Student: The target is an anti-sigma factor antagonist from Pseudomonadota: MAFSTIVEMNGREAWITLDGELDAGVAGEFRQAIEQVAQHKPEKLVLFASKLQFMASAGLRVLVFAKQHMGREVSIHVVGASGPVLNTLLMSGFDQSVYLQESYP

The starting nanobody, numbered sequentially, is: QVQLVESGGGLVQPGGSLRLSCAASGFTVEFFDMYWVRQAPGKGPEWLSHMDPFDGSAKYTDSVKGRFTISRDNAKNTLYLQMNSLKPDDTAVYYCVAEIGFNGPNYYWGQGTQVTVSS

Structure prediction before any mutation:
């Protein structure tokens, strides 16, 4: 399954739409999207995950990178995660580190 | 439920070695700051070692640097502390600690394992 990201700055918010399967081979693309938006020093990172079908541990490592690189004051929201992706976030403990929500805002 | 269970402590002679294990459940060790902390009788806690979740790099307090090694096995979701060249001053209860949380850290502690270094 292909993977793609769409990056958009919306005011003081960074929006990244995640589509497809996020495995180790494409985690670098996700990391690059984080690096791009971090340059704008957003107050909030919003990850739209309704079309994200799978996320490997490498994707979780990018979330660790995002927290460290952007700073603890930037809130991270994961919107529309379901199925295996939602379970991965819950079982790894990331539900304590990001805001899991069905819709945005 | 976050749970940390330490093991591997015991009685050892000076100059000896021990390997402590910390079995974690309810979260994935790889993705969070992990620490080893010890507390000797009558003393405050001493934060010995830290493992960074991003790059796996380790830091140590001066009293154990060169003698202790923190490591992890992500497949087993387990943190380790290899302790070499043990001294009587290393006698303490050793705790595994995980730093978890988005809006300010929650520190989760194991129940600890006793290490006694005595001739």
């Amino acid at each position: 399954m292909a993977f793609s990201t769409i990056v958009e700055m919306n005011g003081r918010e960074a929006w990244i739409t995640l589509d497809g399967e996020l495995d180790a081979g494409v985690a670098g693309e996700f990391r690059q999207a984080i690096e791009q938006v971090a340059q704008h020093k957003p107050e909030k990172l919003v990850l739209f995950a309704s079309k994200l079908q799978f996320m490997a541990s490498a994707g979780l490592r990018v979330l660790v990178f995002a927290k460290q690189h952007m700073g603890r004051e930037v809130s991270i929201h994961v919107v529309g995660a379901s199925g295996p992706v939602l379970n991965t976030l819950l079982m790894s403990g990331f539900d304590q580190s990001v805001y899991l929500q069905e819709s945005y805002p | 439920q976050v749970q940390l269970v330490e093991s591997g402590g015991g009685l050892v002679q000076p100059g000896g070695s021990l390997r402590l294990s910390c079995a974690a459940s309810g979260f994935t060790v790889e993705f969070f700051d992990m620490y080893w902390v010890r507390q000797a009788p009558g003393k405050g806690p001493e934060w010995l070692s830290h493992m960074d979740p991003f790059d796996g790099s380790a830091k140590y307090t001066d009293s154990v640097k060169g003698r202790f090694t923190i490591s992890r096995d992500n497949a087993k979701n387990t943190l380790y502390l290899q302790m070499n060249s043990l001294k009587p001053d290393d006698t303490a209860v050793y705790y595994c600690v995980a730093e978890i949380g988005f809006n300010g850290p929650n520190y989760y502690w194991g129940q600890g394992t006793q290490v006694t270094v005595s001739s």

All structures and effects here come from computed predictions, not measurements.

Is swapping the binder's phenylalanine 54 to leucine likely to harm binding?

Tutor: No, it is likely beneficial, and this candidate becomes the current lead. In CDR2, leucine rests against the target's helical Val64, Phe65 and Gln68, just as phenylalanine does. The smaller hydrophobic side chain may fit more comfortably.

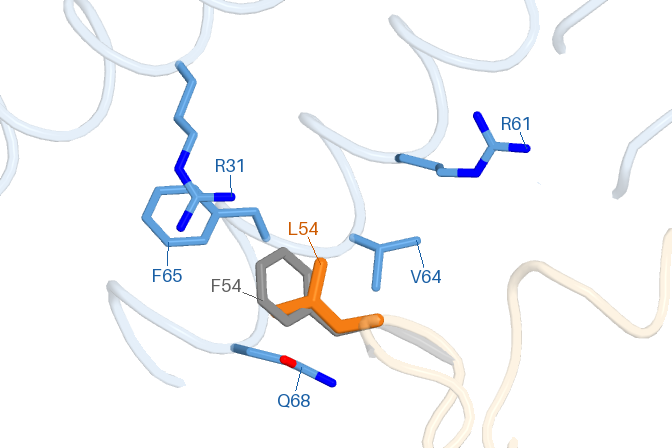
Phenylalanine 54 to leucine beside target Val64, Phe65 and Gln68, with the old side chain gray, the new orange and the target's residues blue. In every panel, a dashed line is a polar contact in that particular model; the text goes by what most predictions agree on, which may be fewer bonds.

Student: How does phenylalanine 31 to glutamine look for binding?

Tutor: Very poor; predicted binding deteriorates sharply. This CDR1 ring lies against the target's Ser57, Leu60, Arg61, Val64 and Phe94. With glutamine, no reliable complex emerges, suggesting that this largely hydrophobic patch needs a nonpolar partner.

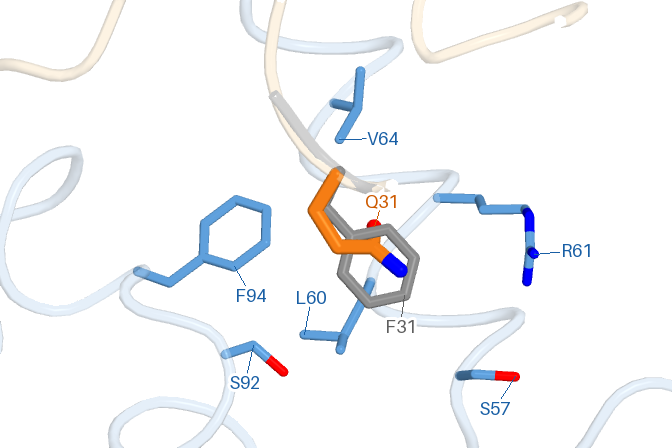
Phenylalanine 31 to glutamine near target Leu60, Arg61, Val64 and Phe94.

Student: Does threonine 28 to serine, with phenylalanine 102 to tyrosine, gain affinity?

Tutor: Yes, predicted affinity improves greatly, and both swaps join the lead. Serine keeps the backbone hydrogen bond to target Ser92. In CDR3, tyrosine still covers the target's Asp95 through Tyr99, but trades a backbone bond with Gln96 for hydrogen bonds to Lys67 and Asp95's backbone. Its hydroxyl may help, though neither swap is tested alone.

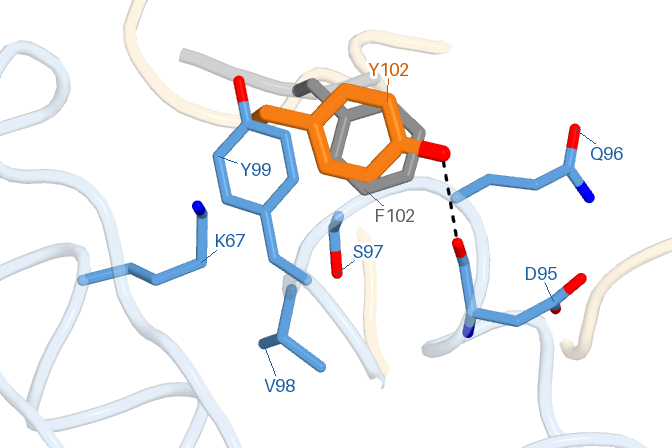
Phenylalanine 102 to tyrosine beside target Lys67 and Asp95 through Tyr99.

Student: Is isoleucine 100 to arginine, with glycine 104 to alanine, a gain, loss or neutral?

Tutor: A predicted loss. Arginine retains contact with target Gln96 and adds a hydrogen bond to Gly93's backbone, while alanine loses glycine's backbone bond with target Arg72. Either CDR3 swap could be responsible.

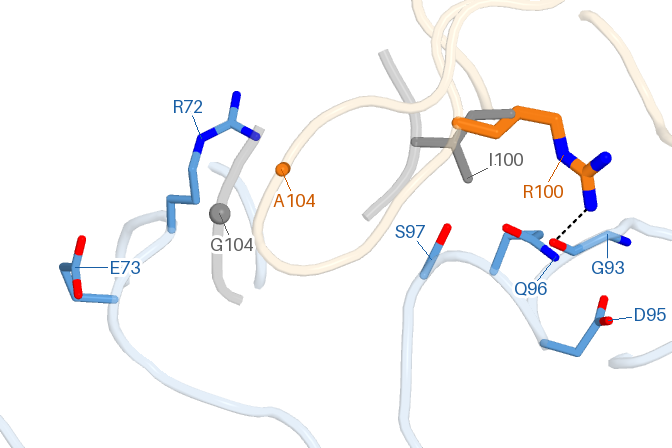
Isoleucine 100 to arginine and glycine 104 to alanine near target Arg72, Gly93 and Gln96.

Student: Does tyrosine 102 to aspartate raise, lower or preserve binding?

Tutor: It lowers predicted binding steeply. Tyrosine's packing and hydrogen bonds give way to glancing contact with the target. Aspartate is probably too short to cover this surface, and its charge may sit badly near target Asp95.

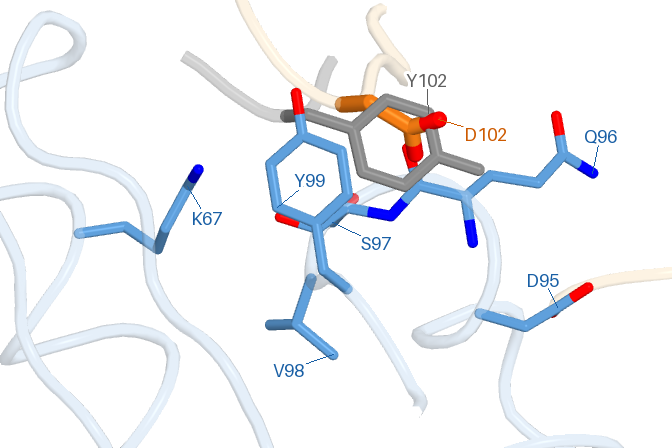
Tyrosine 102 to aspartate beside target Lys67 and Asp95 through Tyr99.

Student: Take glutamate 30 to tyrosine, proline 53 to alanine and glutamate 99 to leucine. Does binding drop?

Tutor: No, it is predicted to hold steady, so the lead stays. The salt bridges to target Arg61 and Arg72 vanish, but Tyr30 and Leu99 lie against those respective arginines. Ala53 trades contact with target Val64 for a backbone bond to Arg61. These changes may offset each other.

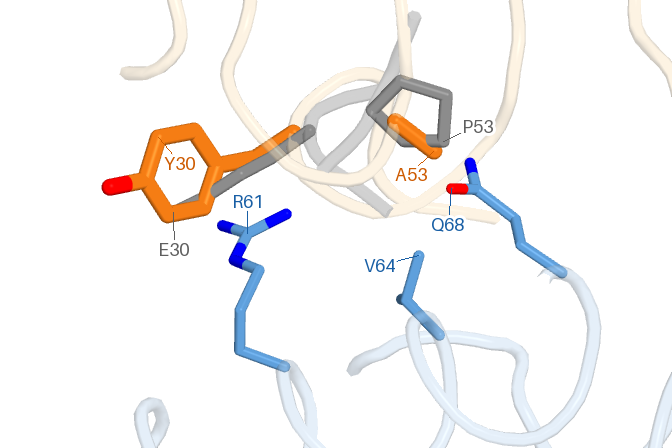
Proline 53 to alanine and glutamate 30 to tyrosine near target Arg61, Val64 and Gln68.

Student: Is combining proline 53 to alanine, glutamate 99 to leucine and isoleucine 100 to phenylalanine likely to be harmful?

Tutor: No, it is likely beneficial, and all three carry forward. Ala53 only grazes the target, Leu99 keeps contact with Arg72 without the salt bridge, and Phe100 replaces isoleucine against Gln96. The binder's Gly101 gains a backbone bond with that glutamine. The ring may help seat the loop, but its contribution isn't isolated.

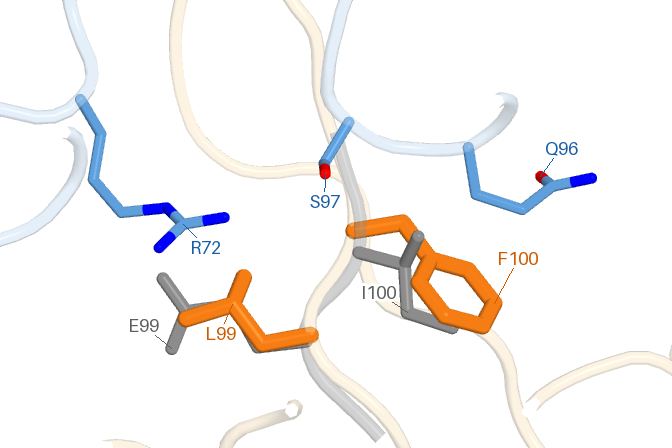
Isoleucine 100 to phenylalanine and glutamate 99 to leucine near target Arg72, Gln96 and Ser97.

Student: How does glycine 104 to histidine look?

Tutor: Unremarkable, with predicted binding about unchanged and the lead retained. The backbone bond with target Arg72 disappears, as does binder Asn103's hydrogen bond to target Tyr99, although Asn103 now touches target Ser75. Those bonds appear dispensable.

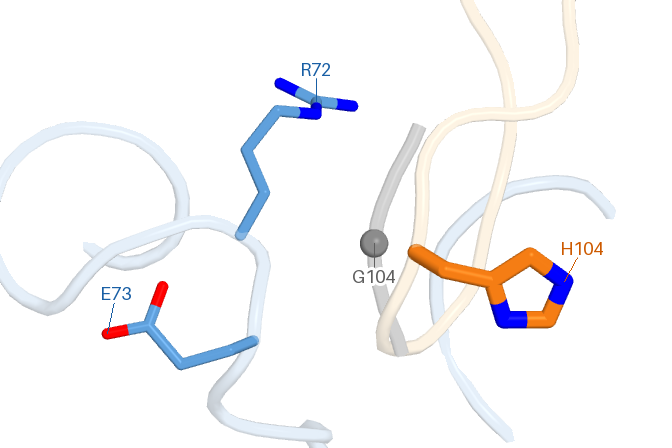
Glycine 104 to histidine near target Arg72 and Glu73.

Student: Do serine 28 to methionine, leucine 54 to isoleucine and tyrosine 102 to tryptophan together gain affinity?

Tutor: No, they greatly reduce predicted affinity. Met28 adds packing against target Ser92, and Ile54 keeps leucine's partners. Trp102 loses the bond to target Asp95 and, of the stretch tyrosine covers, retains only Ser97 and Val98. That makes the bulkier ring a suspect, though the swaps are confounded.

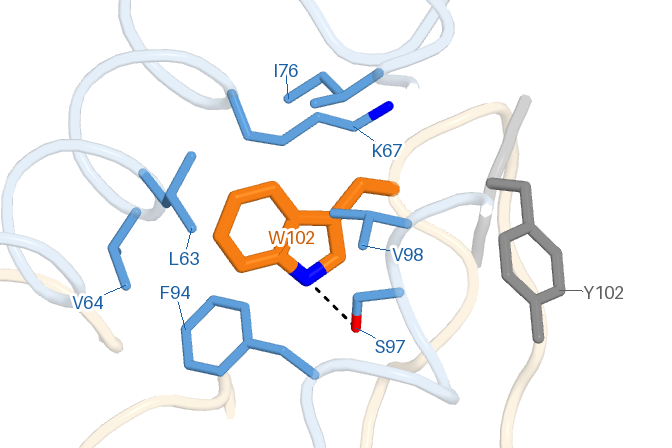
Tyrosine 102 to tryptophan near target Lys67, Ser97 and Val98.

Student: How would you label leucine 99 to aspartate with glycine 104 to proline?

Tutor: A predicted loss. Aspartate forms a salt bridge with target Arg72, but proline loses glycine's bond to it. The binder's Gly101 and Tyr102 also lose their backbone bonds to target Lys67, despite new bonds nearby. Rigid proline may distort the loop, though aspartate could contribute.

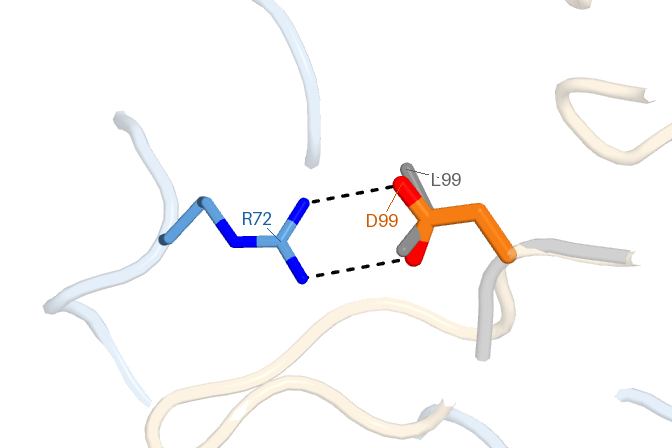
Leucine 99 to aspartate beside target Arg72.

Student: Does glycine 101 to glutamine raise, lower or preserve binding?

Tutor: It lowers predicted binding considerably. Glutamine keeps the backbone bonds to target Lys67 and Gln96 and adds a hydrogen bond to Arg72. However, binder Leu99 leaves that arginine, and Tyr102 loses its bonds to target Lys67 and Asp95. A side chain here seems to displace its neighbors.

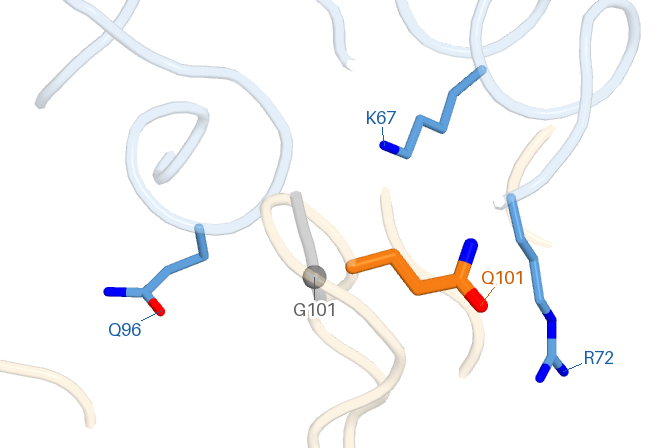
Glycine 101 to glutamine among target Lys67, Arg72 and Gln96.

Student: With phenylalanine 27 to arginine, aspartate 52 to glycine and leucine 99 to aspartate, does binding drop?

Tutor: Yes, the predicted drop is large. In the lead, Phe27 skims the target's Met91 through Gly93, Asp52 hydrogen-bonds to Gln68, and Leu99 meets Arg72. The candidate has no dependable placement, so contacts cannot identify the cause.

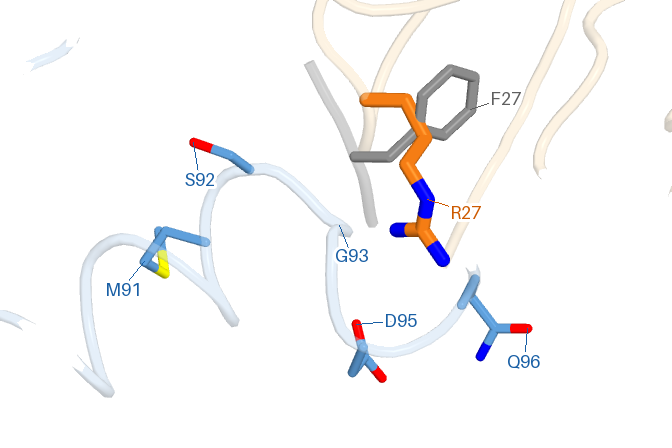
Phenylalanine 27 to arginine near target Met91, Ser92 and Gly93.

Student: Is phenylalanine 31 to tyrosine, with glycine 101 to lysine, likely to be harmful?

Tutor: Yes, likely very harmful. Tyr31 keeps phenylalanine's partners, but Lys101 loses the backbone bonds to target Lys67 and Gln96, and binder Tyr102 again loses its hydrogen bonds. This fits a need for glycine at 101, without clearing the tyrosine swap.

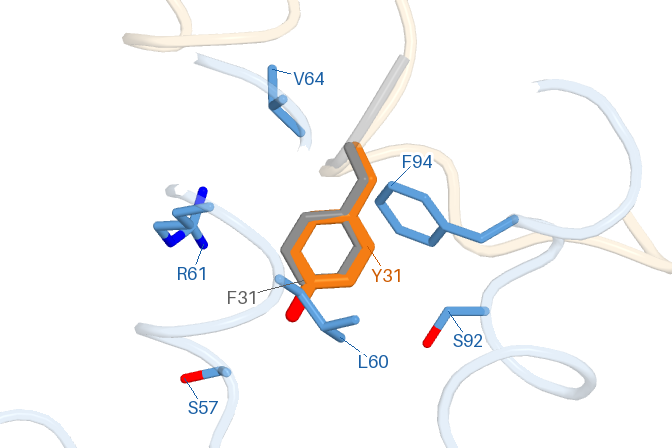
Phenylalanine 31 to tyrosine beside target Leu60, Arg61, Val64 and Phe94.

Student: How does phenylalanine 27 to tyrosine with phenylalanine 31 to valine look?

Tutor: Very poor; predicted binding falls far, and the docking is uncertain. Phe27 has little target contact to lose, whereas Phe31 spans the patch around target Leu60, Val64 and Phe94. Valine may be too small for it, though either swap could matter.

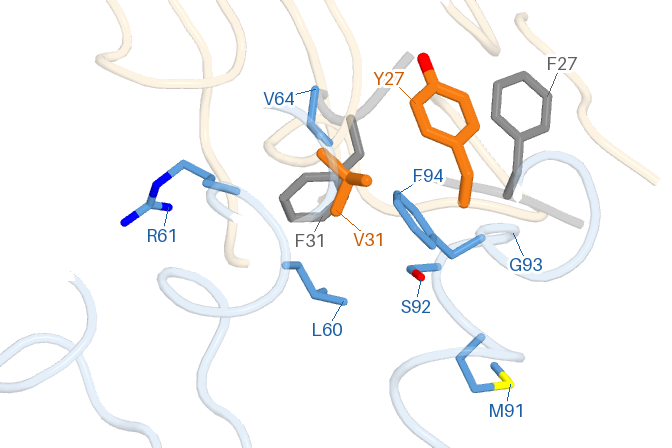
Phenylalanine 31 to valine and phenylalanine 27 to tyrosine near target Leu60, Val64, Ser92 and Phe94.

Student: Is there an affinity gain from phenylalanine 31 to glutamate, phenylalanine 100 to tryptophan and asparagine 103 to histidine?

Tutor: No, predicted affinity is much reduced, with no trustworthy binding arrangement. The original residues contact the target's hydrophobic patch, Gln96 and Tyr99, respectively. Burying a charge at 31 is plausibly costly, but the other swaps may share the blame.

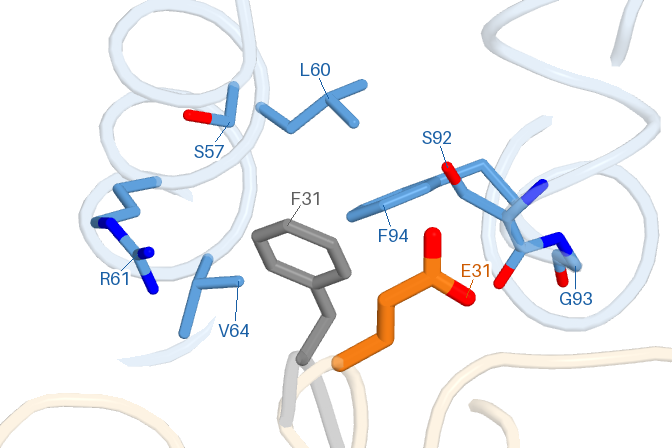
Phenylalanine 31 to glutamate, laid onto the earlier design's pose, near target Leu60, Arg61, Val64 and Phe94.

Student: Is glutamate 30 to leucine, with leucine 99 to methionine, a gain, loss or neutral?

Tutor: Neutral in the prediction, so neither is kept. Leu30 replaces the salt bridge to target Arg61 with a backbone bond, and Met99 lies against target Arg72 as leucine does. Again, that salt bridge looks optional.

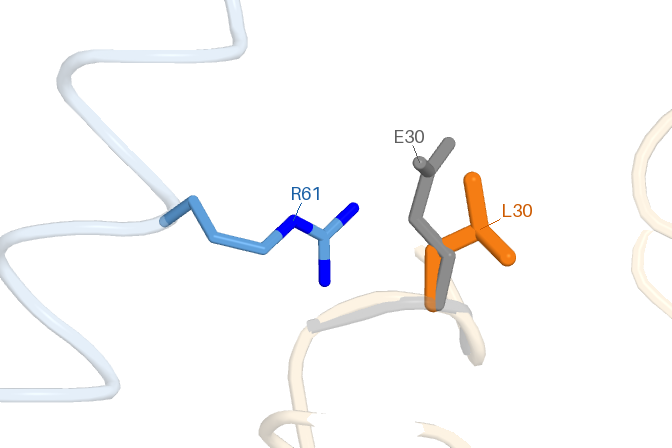
Glutamate 30 to leucine beside target Arg61.

Student: Does alanine 53 to lysine raise, lower or preserve binding?

Tutor: It lowers predicted binding sharply. Where alanine hardly reaches the target, lysine contacts Val64 and hydrogen-bonds to Gln68. But binder Asp52 loses its own bond to Gln68, and Leu54 loses both of those target residues. The long side chain apparently crowds them out.

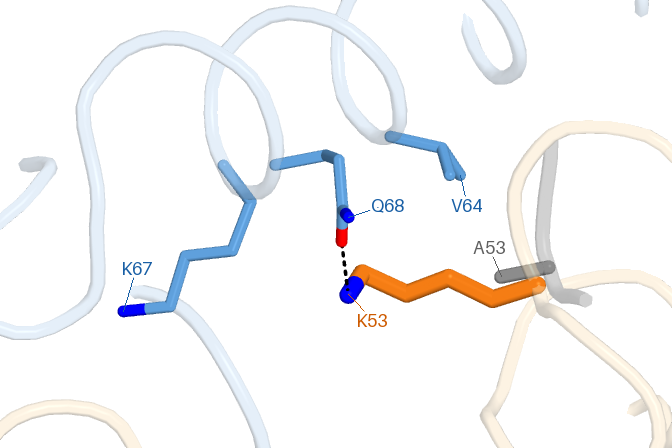
Alanine 53 to lysine near target Val64, Lys67 and Gln68.

Student: With tyrosine 102 to lysine, does binding drop?

Tutor: No, it is expected to hold steady, and tyrosine stays. Lysine loses the backbone bond to target Lys67, but still bonds to Asp95's backbone and lies along Gln96 through Tyr99. A long chain with a hydrogen-bond donor can apparently stand in for the ring.

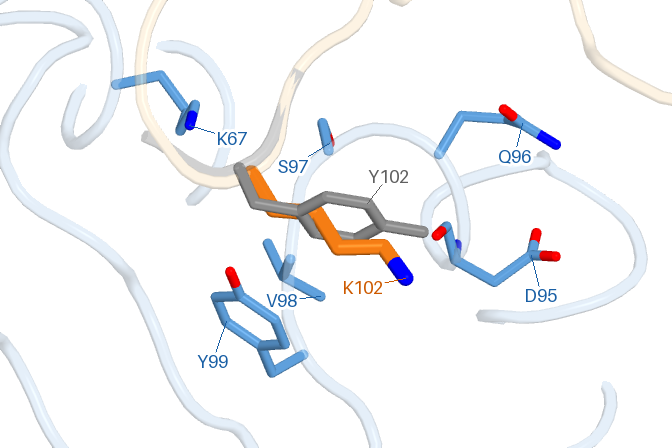
Tyrosine 102 to lysine beside target Lys67 and Asp95 through Tyr99.

Student: Which design is best overall?

Tutor: The current lead, carrying Ser28, Ala53, Leu54, Leu99, Phe100 and Tyr102, has a confidently modelled interface and far better predicted binding than the start: QVQLVESGGGLVQPGGSLRLSCAASGFSVEFFDMYWVRQAPGKGPEWLSHMDALDGSAKYTDSVKGRFTISRDNAKNTLYLQMNSLKPDDTAVYYCVALFGYNGPNYYWGQGTQVTVSS

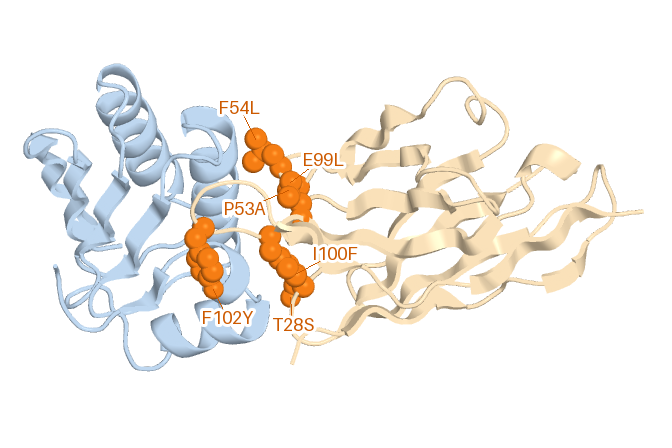
The final complex, with the target pale blue, the binder pale orange and side chains differing from the start as orange spheres.

Student: What does this target want from a binder?

Tutor: The predictions favor phenylalanine at 31 against the target's Leu60, Val64 and Phe94, and leucine at 54 on its Val64, Phe65 and Gln68, with a compact residue at 53. In CDR3, they favor glycine at 101, backbone-bonded to target Lys67 and Gln96, and tyrosine or lysine at 102, covering Gln96 through Tyr99 and bonding to Asp95's backbone. Hydrophobic residues at 99 and 100 do well in combination, and salt bridges to the target's arginines appear optional.

They disfavor glutamine at 31, lysine at 53, glutamine at 101 and aspartate at 102. Other replacements at 31 and 101 also fare badly, though only alongside other swaps. Above all, they argue against adding a hydrogen bond at the expense of the neighbors' contacts.